Substitutions in a minibinder against prefoldin subunit 4

The target is prefoldin subunit 4 from Sarcocystidae.

Target sequence: MDVDVTEEAQKRICRFSSLNHTFVDLESRIEKLSDDIRTLRDAQEEVMIAINPEDVMLKVGECFAAVDTETAEEVLERQLAEKQKLLGDCKEQLEATKTEMTELKAKLYGEFGDRINLDK

Starting binder sequence: SRVLSREELLEELAKAVVEAARRARREGREYPTLSDVREVMRERLPEDMREQLEEIIKQHFEVEPVSGGEYLLRFRDPEDQRRFEELVRRYQ

Backbone model:
Amino acid sequence: MDVDVTEEAQKRICRFSSLNHTFVDLESRIEKLSDDIRTLRDAQEEVMIAINPEDVMLKVGECFAAVDTETAEEVLERQLAEKQKLLGDCKEQLEATKTEMTELKAKLYGEFGDRINLDK
Amino acid sequence: SRVLSREELLEELAKAVVEAARRARREGREYPTLSDVREVMRERLPEDMREQLEEIIKQHFEVEPVSGGEYLLRFRDPEDQRRFEELVRRYQ
């Protein structure tokens, strides 16, 4: 097909492709962070019900030190808060990415109609 | 009281862990506890230094799940973990 493509339209197509890569990356990161959070919440629950403090060990080369429940809980709570913040940031980026892709899609379909396919 | 460098904090923590491990062995225990480490710190270090080391423990470690339903406490920065292990070997 012999279609005239403006410099502006070429930039939009390239931007859309770049955003699609970002979108896929963000989806993968969100899934990983969600899994990490689930794992850490499980750890947090196990530490809270543990009678034996040896469930968490400070690794020191070839030797270990048993970590008390209070310390383990404090470290886990900080880790969870950090992961939850990152997840929120990633979700915000995903929504912003999706919004820009929708806007670019609307502009490109307005110019080319059904001669292009940008479906995701 | 002064602010210790990261290297100085790692060194003091390593010394405390090694001494706690020596105490555990003398008492027939397989492992020291972090309570043992804190007792060594209380005996040997001023309060401001102990507070800085407590900050290291609470802000710079992560819990890592490992196979078998167990958990390790490690520095979140791999370079800190590597340096900490070197210092422990030095003082053993």

All structures and binding outcomes here are computed predictions, not measurements.

1. The binder substitutions E62->P, R74->I and E85->D are together predicted to be strongly deleterious relative to the starting design. Originally, E62 rests against target Q79, R74 grazes target K59, and E85 forms a salt bridge with that lysine. The variant cannot be placed reliably, perhaps because proline disrupts the first strand or the shorter aspartate reaches K59 poorly.

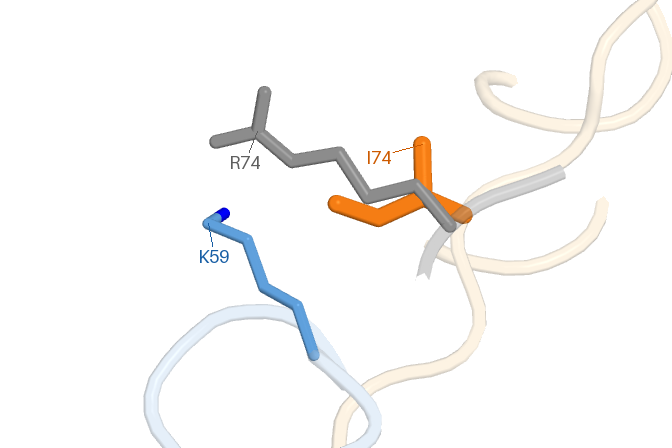
R74->I near target K59, with the variant laid onto the earlier pose, the old side chain gray, the new one orange and target residues blue. Dashes in these pictures mark polar contacts in a single prediction; the description keeps to bonds found in a majority of the models.

2. Y71->M with E85->A is predicted to be highly damaging. Y71, on the binder's second strand, lies against target A43, E46 and V56 and hydrogen-bonds to E46. Methionine lacks both ring and hydroxyl, while alanine cannot pair with target K59. Either loss could explain the uncertain binding mode.

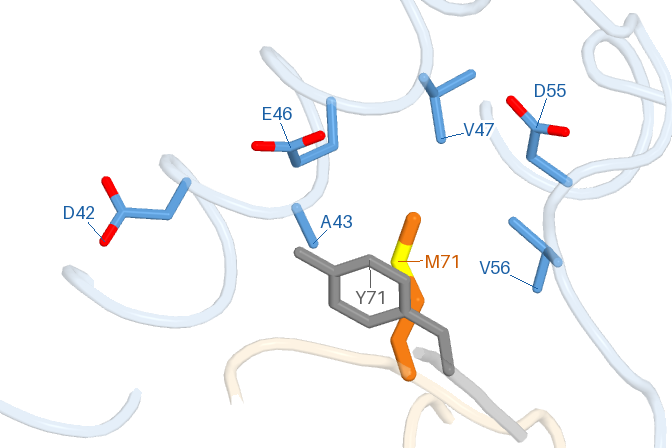
Y71->M among target A43, E46 and V56.

3. Combining R38->N and K58->H is predicted to be very harmful. These helical binder residues form salt bridges, R38 with target D68 and K58 with target E74. Shorter, largely uncharged replacements probably cannot sustain those pairings, and no dependable complex emerges.

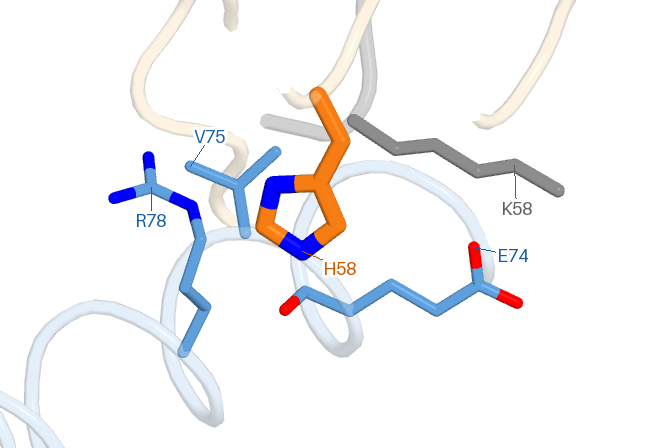
K58->H beside target E74 and R78, with the variant laid onto the earlier pose.

4. A design with L34->A, P65->E and F84->L is predicted to be severely deleterious. Binder L34 covers target V67 and T71, P65 meets target T39, and F84 touches target V60. The new model is unreliable, and reduced nonpolar contact is one possible cause.

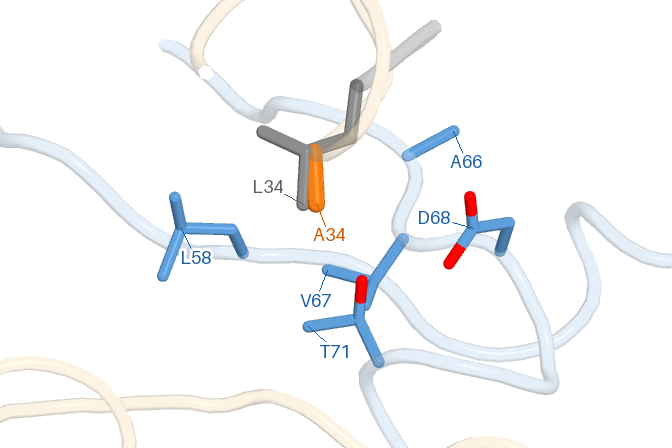
L34->A near target A66, V67 and T71.

5. V63->A and G69->I are jointly predicted to be highly damaging, leaving the binder's position unresolved. V63, on its first strand, sits against target V75 and L76, which alanine would cover less well. Isoleucine may also strain the loop at G69, which only skims target E46.

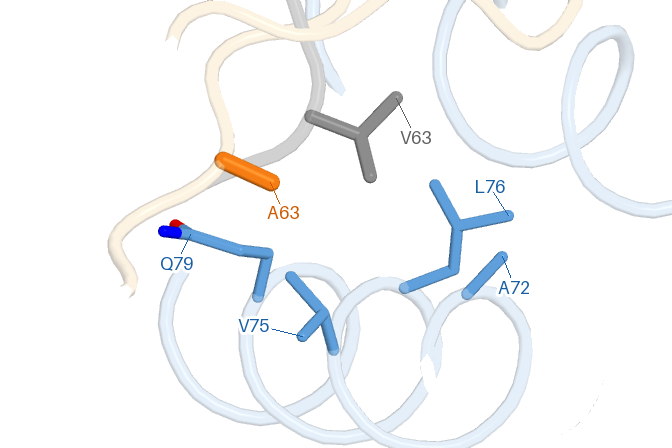
V63->A facing target V75 and L76.

6. E62->N with L73->V is predicted to be beneficial, and this becomes the best design so far. Binder N62 keeps the contact with target Q79, gains a hydrogen bond to target R78 and removes a negative charge near target E82, a plausible source of improvement. On the second strand, V73 retains target L58 and V67 and exchanges contact with V75 for M57, although a backbone hydrogen bond to target K59 is absent from this model.

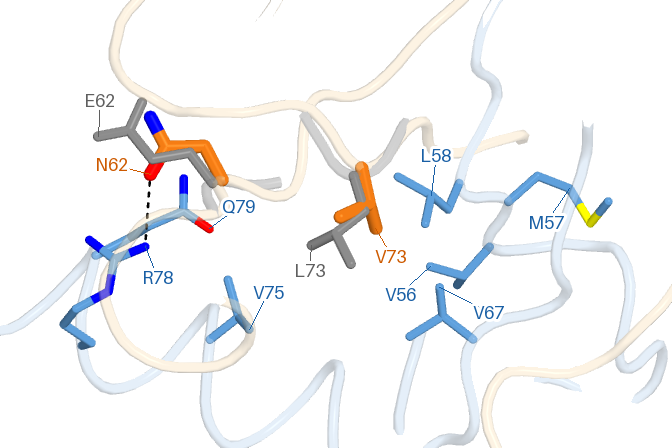
L73->V and E62->N with target M57, L58, V67, R78 and Q79.

7. Against this new baseline, Y71->R plus V88->T is predicted to be very harmful. No trustworthy arrangement is found. A flexible arginine may fill the site at target A43 and V56 less well than a ring, and threonine adds polarity where the binder's fourth helix meets target V60.

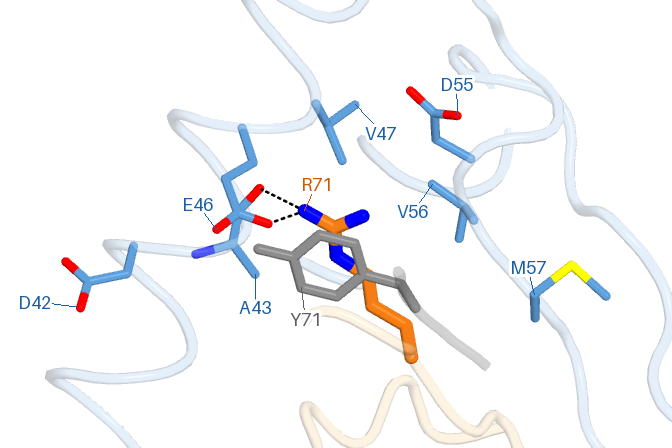
Y71->R near target A43, E46 and V56.

8. F61->M, E70->R and Y71->H are collectively predicted to be advantageous, and all are carried forward. Binder M61 preserves the contact with target L58 and the backbone hydrogen bond to target R78. R70 lies against target D55, which glutamate scarcely reached, and its positive charge should suit this acidic patch. H71 keeps tyrosine's contacts, including the hydrogen bond to target E46, and adds target V47. The individual contributions cannot be separated.

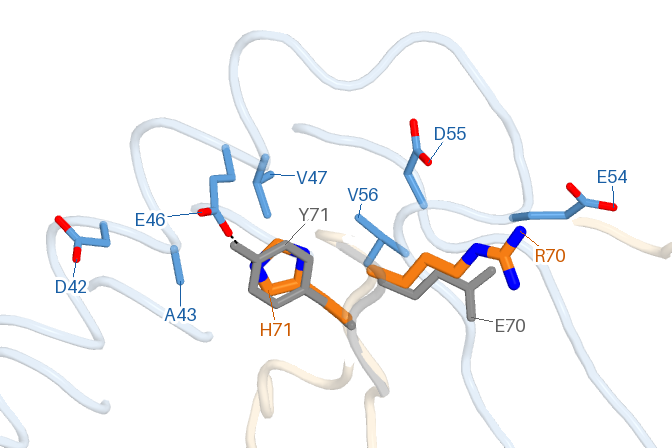
Y71->H and E70->R beside target E46, V47 and D55.

9. The set Q59->N, L72->F and E85->A is predicted to be strongly deleterious. In the best design so far, binder Q59 brushes target R78, L72 contacts target K59, and E85 touches target V60 and G61 without its earlier salt bridge. Phenylalanine might crowd the paired strands, but the model is too uncertain to show this.

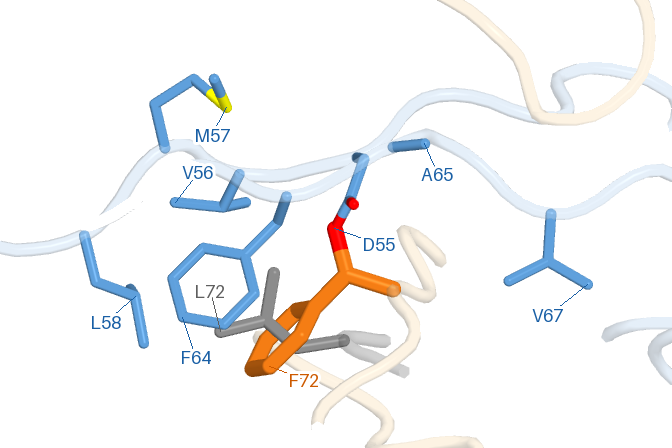
L72->F near target M57, L58 and F64.

10. Introducing K58->Y and G69->K is predicted to be severely damaging, with no convincing placement of the binder. Tyrosine cannot reproduce the salt bridge to target E74. Lysine might seem suited to nearby target E46 and D55, but the binder's loop may need the flexibility of glycine.

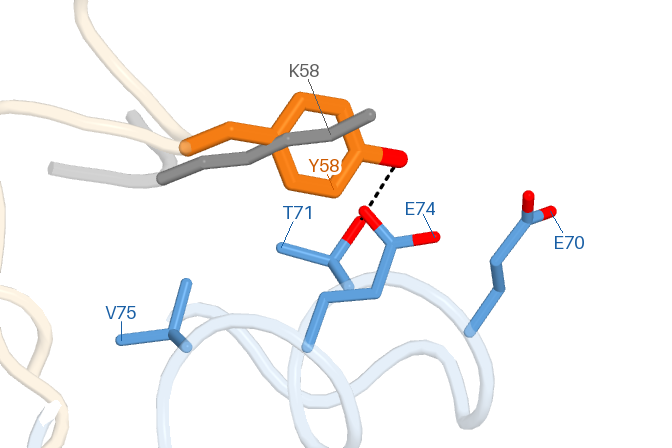
K58->Y beside target E74.

11. N62->S together with H71->I is predicted to be very harmful. Serine may be too short to reach target R78 as asparagine does, and the isoleucine side chain cannot hydrogen-bond to target E46. The resulting complex is poorly defined.

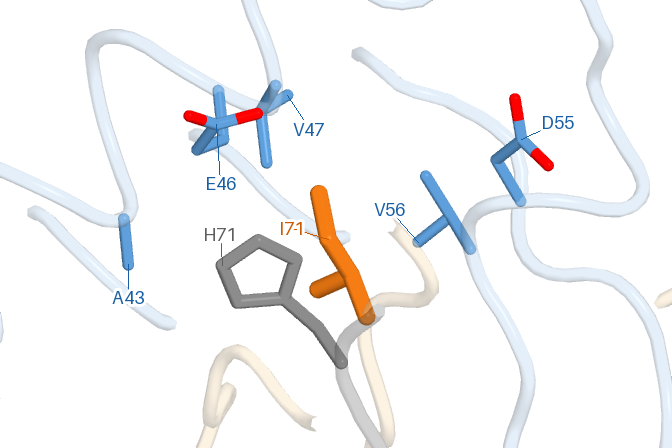
H71->I among target A43, E46 and V56.

12. The combination L34->F, H60->D and E85->Q is predicted to be neutral, and it is not retained. Binder F34 keeps leucine's contacts and adds target L58 and A65. D60, like histidine, hardly reaches target R78, and Q85 still meets target V60 and G61. Elsewhere, binder V63 gains target A72, while K58 loses target E74 and H71 loses target V47, so gains and losses may cancel.

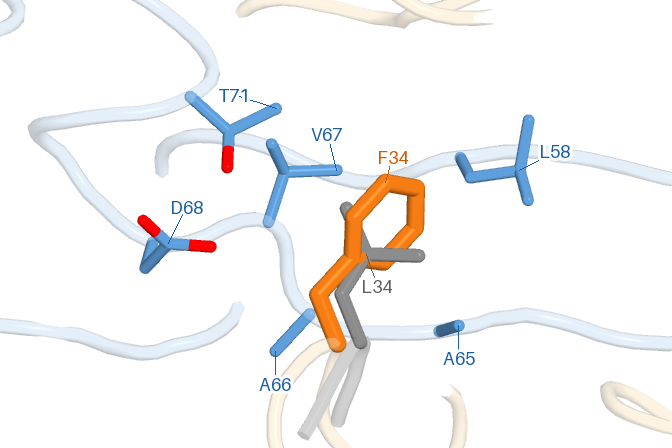
L34->F with target L58, A65, V67 and T71.

13. Pairing R38->G with H71->F is predicted to be strongly deleterious, and the docking becomes unreliable. Glycine gives up arginine's salt bridge to target D68 and hydrogen bond to target T71, and may loosen the binder's second helix. Phenylalanine supplies a ring but no hydrogen-bonding partner for target E46.

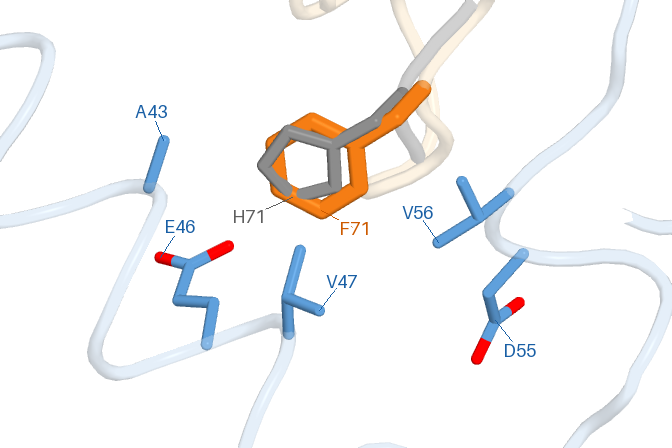
H71->F near target A43, E46 and V47.

14. K58->D, N62->M and V73->L are together predicted to be highly damaging. Aspartate would face the like charge of target E74, and methionine forfeits the side-chain hydrogen bond to target R78. No credible complex forms in the model. Leucine, accommodated at binder position 73 in the starting design, seems the least likely cause.

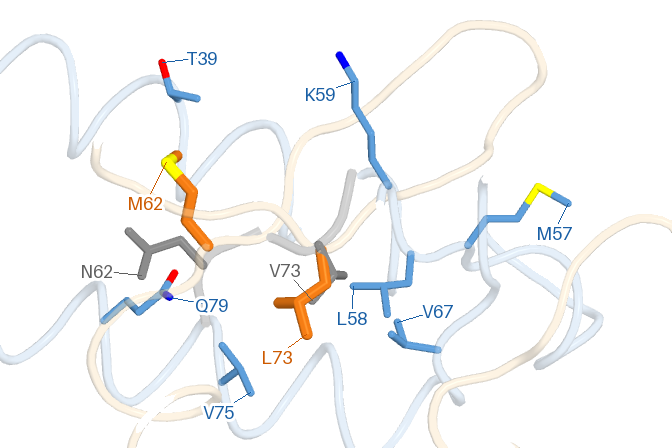
V73->L and N62->M near target L58, V67, V75 and Q79.

15. The design carrying V17->A, P32->V and K58->A is predicted to be very harmful, with its orientation left in doubt. Binder V17 has only marginal contact with target L58, but P32 rests on target F64 and A65 and makes a backbone hydrogen bond to A66. Valine may reshape that binder loop, while A58 removes the charge facing target E74.

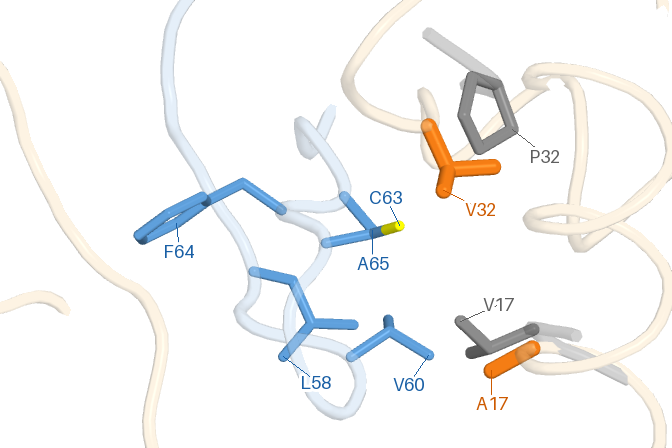
P32->V and V17->A near target L58, F64 and A65.

16. E30->I, K58->A and H71->R are in combination predicted to be severely deleterious. Isoleucine removes a binder loop charge that lies close to the like charge of target E54. Any relief is apparently outweighed by losing the lysine facing target E74, the ring beside target E46, or both, and the binder has no assured position.

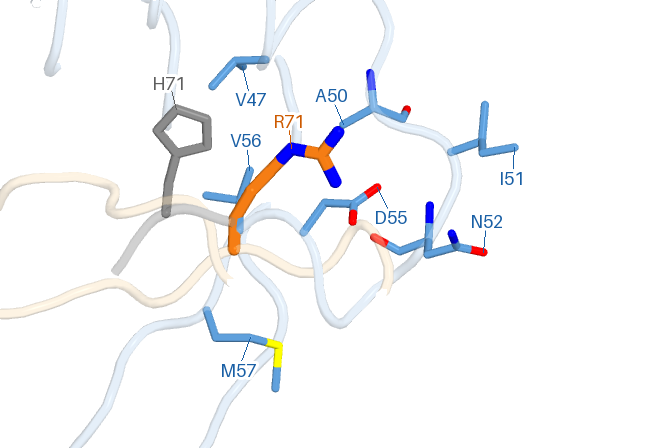
H71->R near target V47, D55 and V56, with the variant laid onto the earlier pose.

17. Q59->L with F84->N is predicted to be helpful, giving a new best design so far. At the end of the binder's third helix, L59 makes a backbone hydrogen bond to target R78, which glutamine only grazed. N84 exchanges phenylalanine's contact with target V60 for a hydrogen bond to the backbone of target G61. Binder V17 gains target C63 and V88 gains G61, whereas H71 loses target V47 and V56 and V73 loses target M57. A closer fit around the target loop may outweigh these losses.

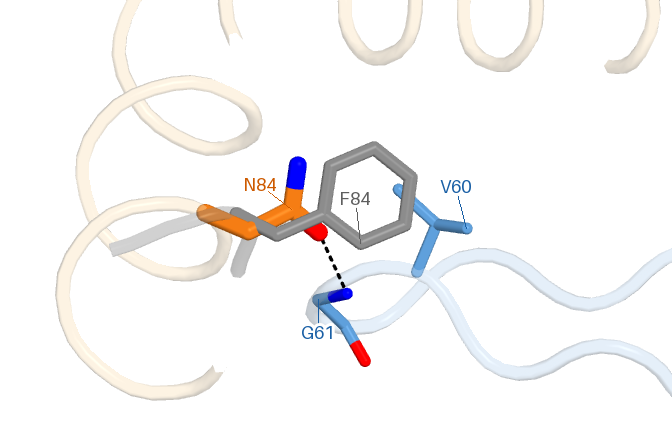
F84->N beside target V60 and G61.

18. V18->F and L59->Y are jointly predicted to be highly damaging. Binder F18, like valine, scarcely contacts target C63, while Y59 leans on target R78 without the backbone hydrogen bond. Binder K58 also loses its salt bridge to target E74, and H71 its contact with target A43. The added bulk may shift the binder, since the lost salt bridge alone seems insufficient given design 12.

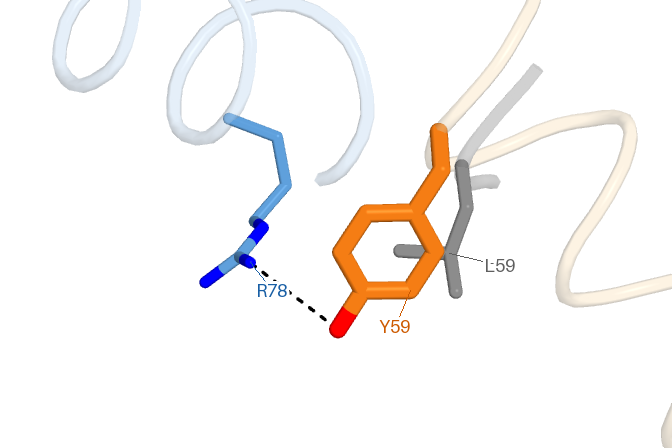
L59->Y against target R78.

Design 17 is the best overall and is predicted to bind far better than the starting design, with a confidently modelled interface. It carries Q59->L, F61->M, E62->N, E70->R, Y71->H, L73->V and F84->N.

Final binder sequence: SRVLSREELLEELAKAVVEAARRARREGREYPTLSDVREVMRERLPEDMREQLEEIIKLHMNVEPVSGGRHLVRFRDPEDQRRNEELVRRYQ

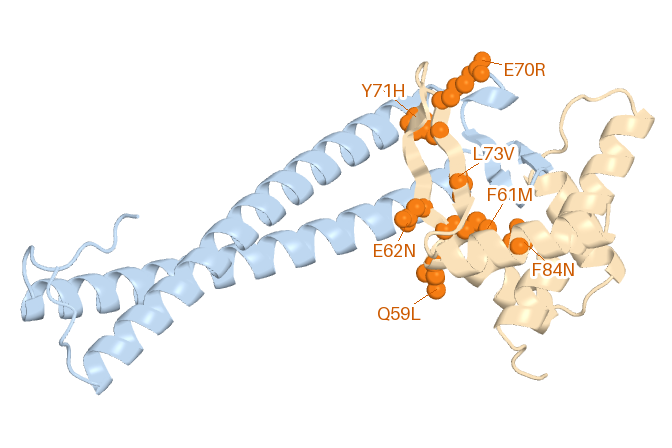
The final complex, with the target pale blue, the binder pale orange and side chains that differ from the start as orange spheres.

The predictions favor a binder that pairs its backbone with the target's strands, through positions 71 and 73 at target D55, M57 and K59, and positions 32 and 34 at target A66. Nonpolar side chains at binder positions 34, 61, 63 and 73 cover target L58, V67, V75 and L76, while V17 and V88 meet target V60. Position 71 appears to need a ring that can hydrogen-bond to target E46, either histidine or tyrosine.

Around this core, the models favor positive binder residues opposite target acids: R38 at D68, K58 at E74, and R70 at E54 and D55. Asparagine suits position 62, facing target R78, and position 84, facing the backbone of target G61.

The changes to avoid, on these predictions, are removing the charge at binder position 38 or 58, shrinking 34 or 63 to alanine, replacing G69, and placing a nonpolar residue or arginine at 71. Because every design combines substitutions, these preferences remain inferences from their joint effects.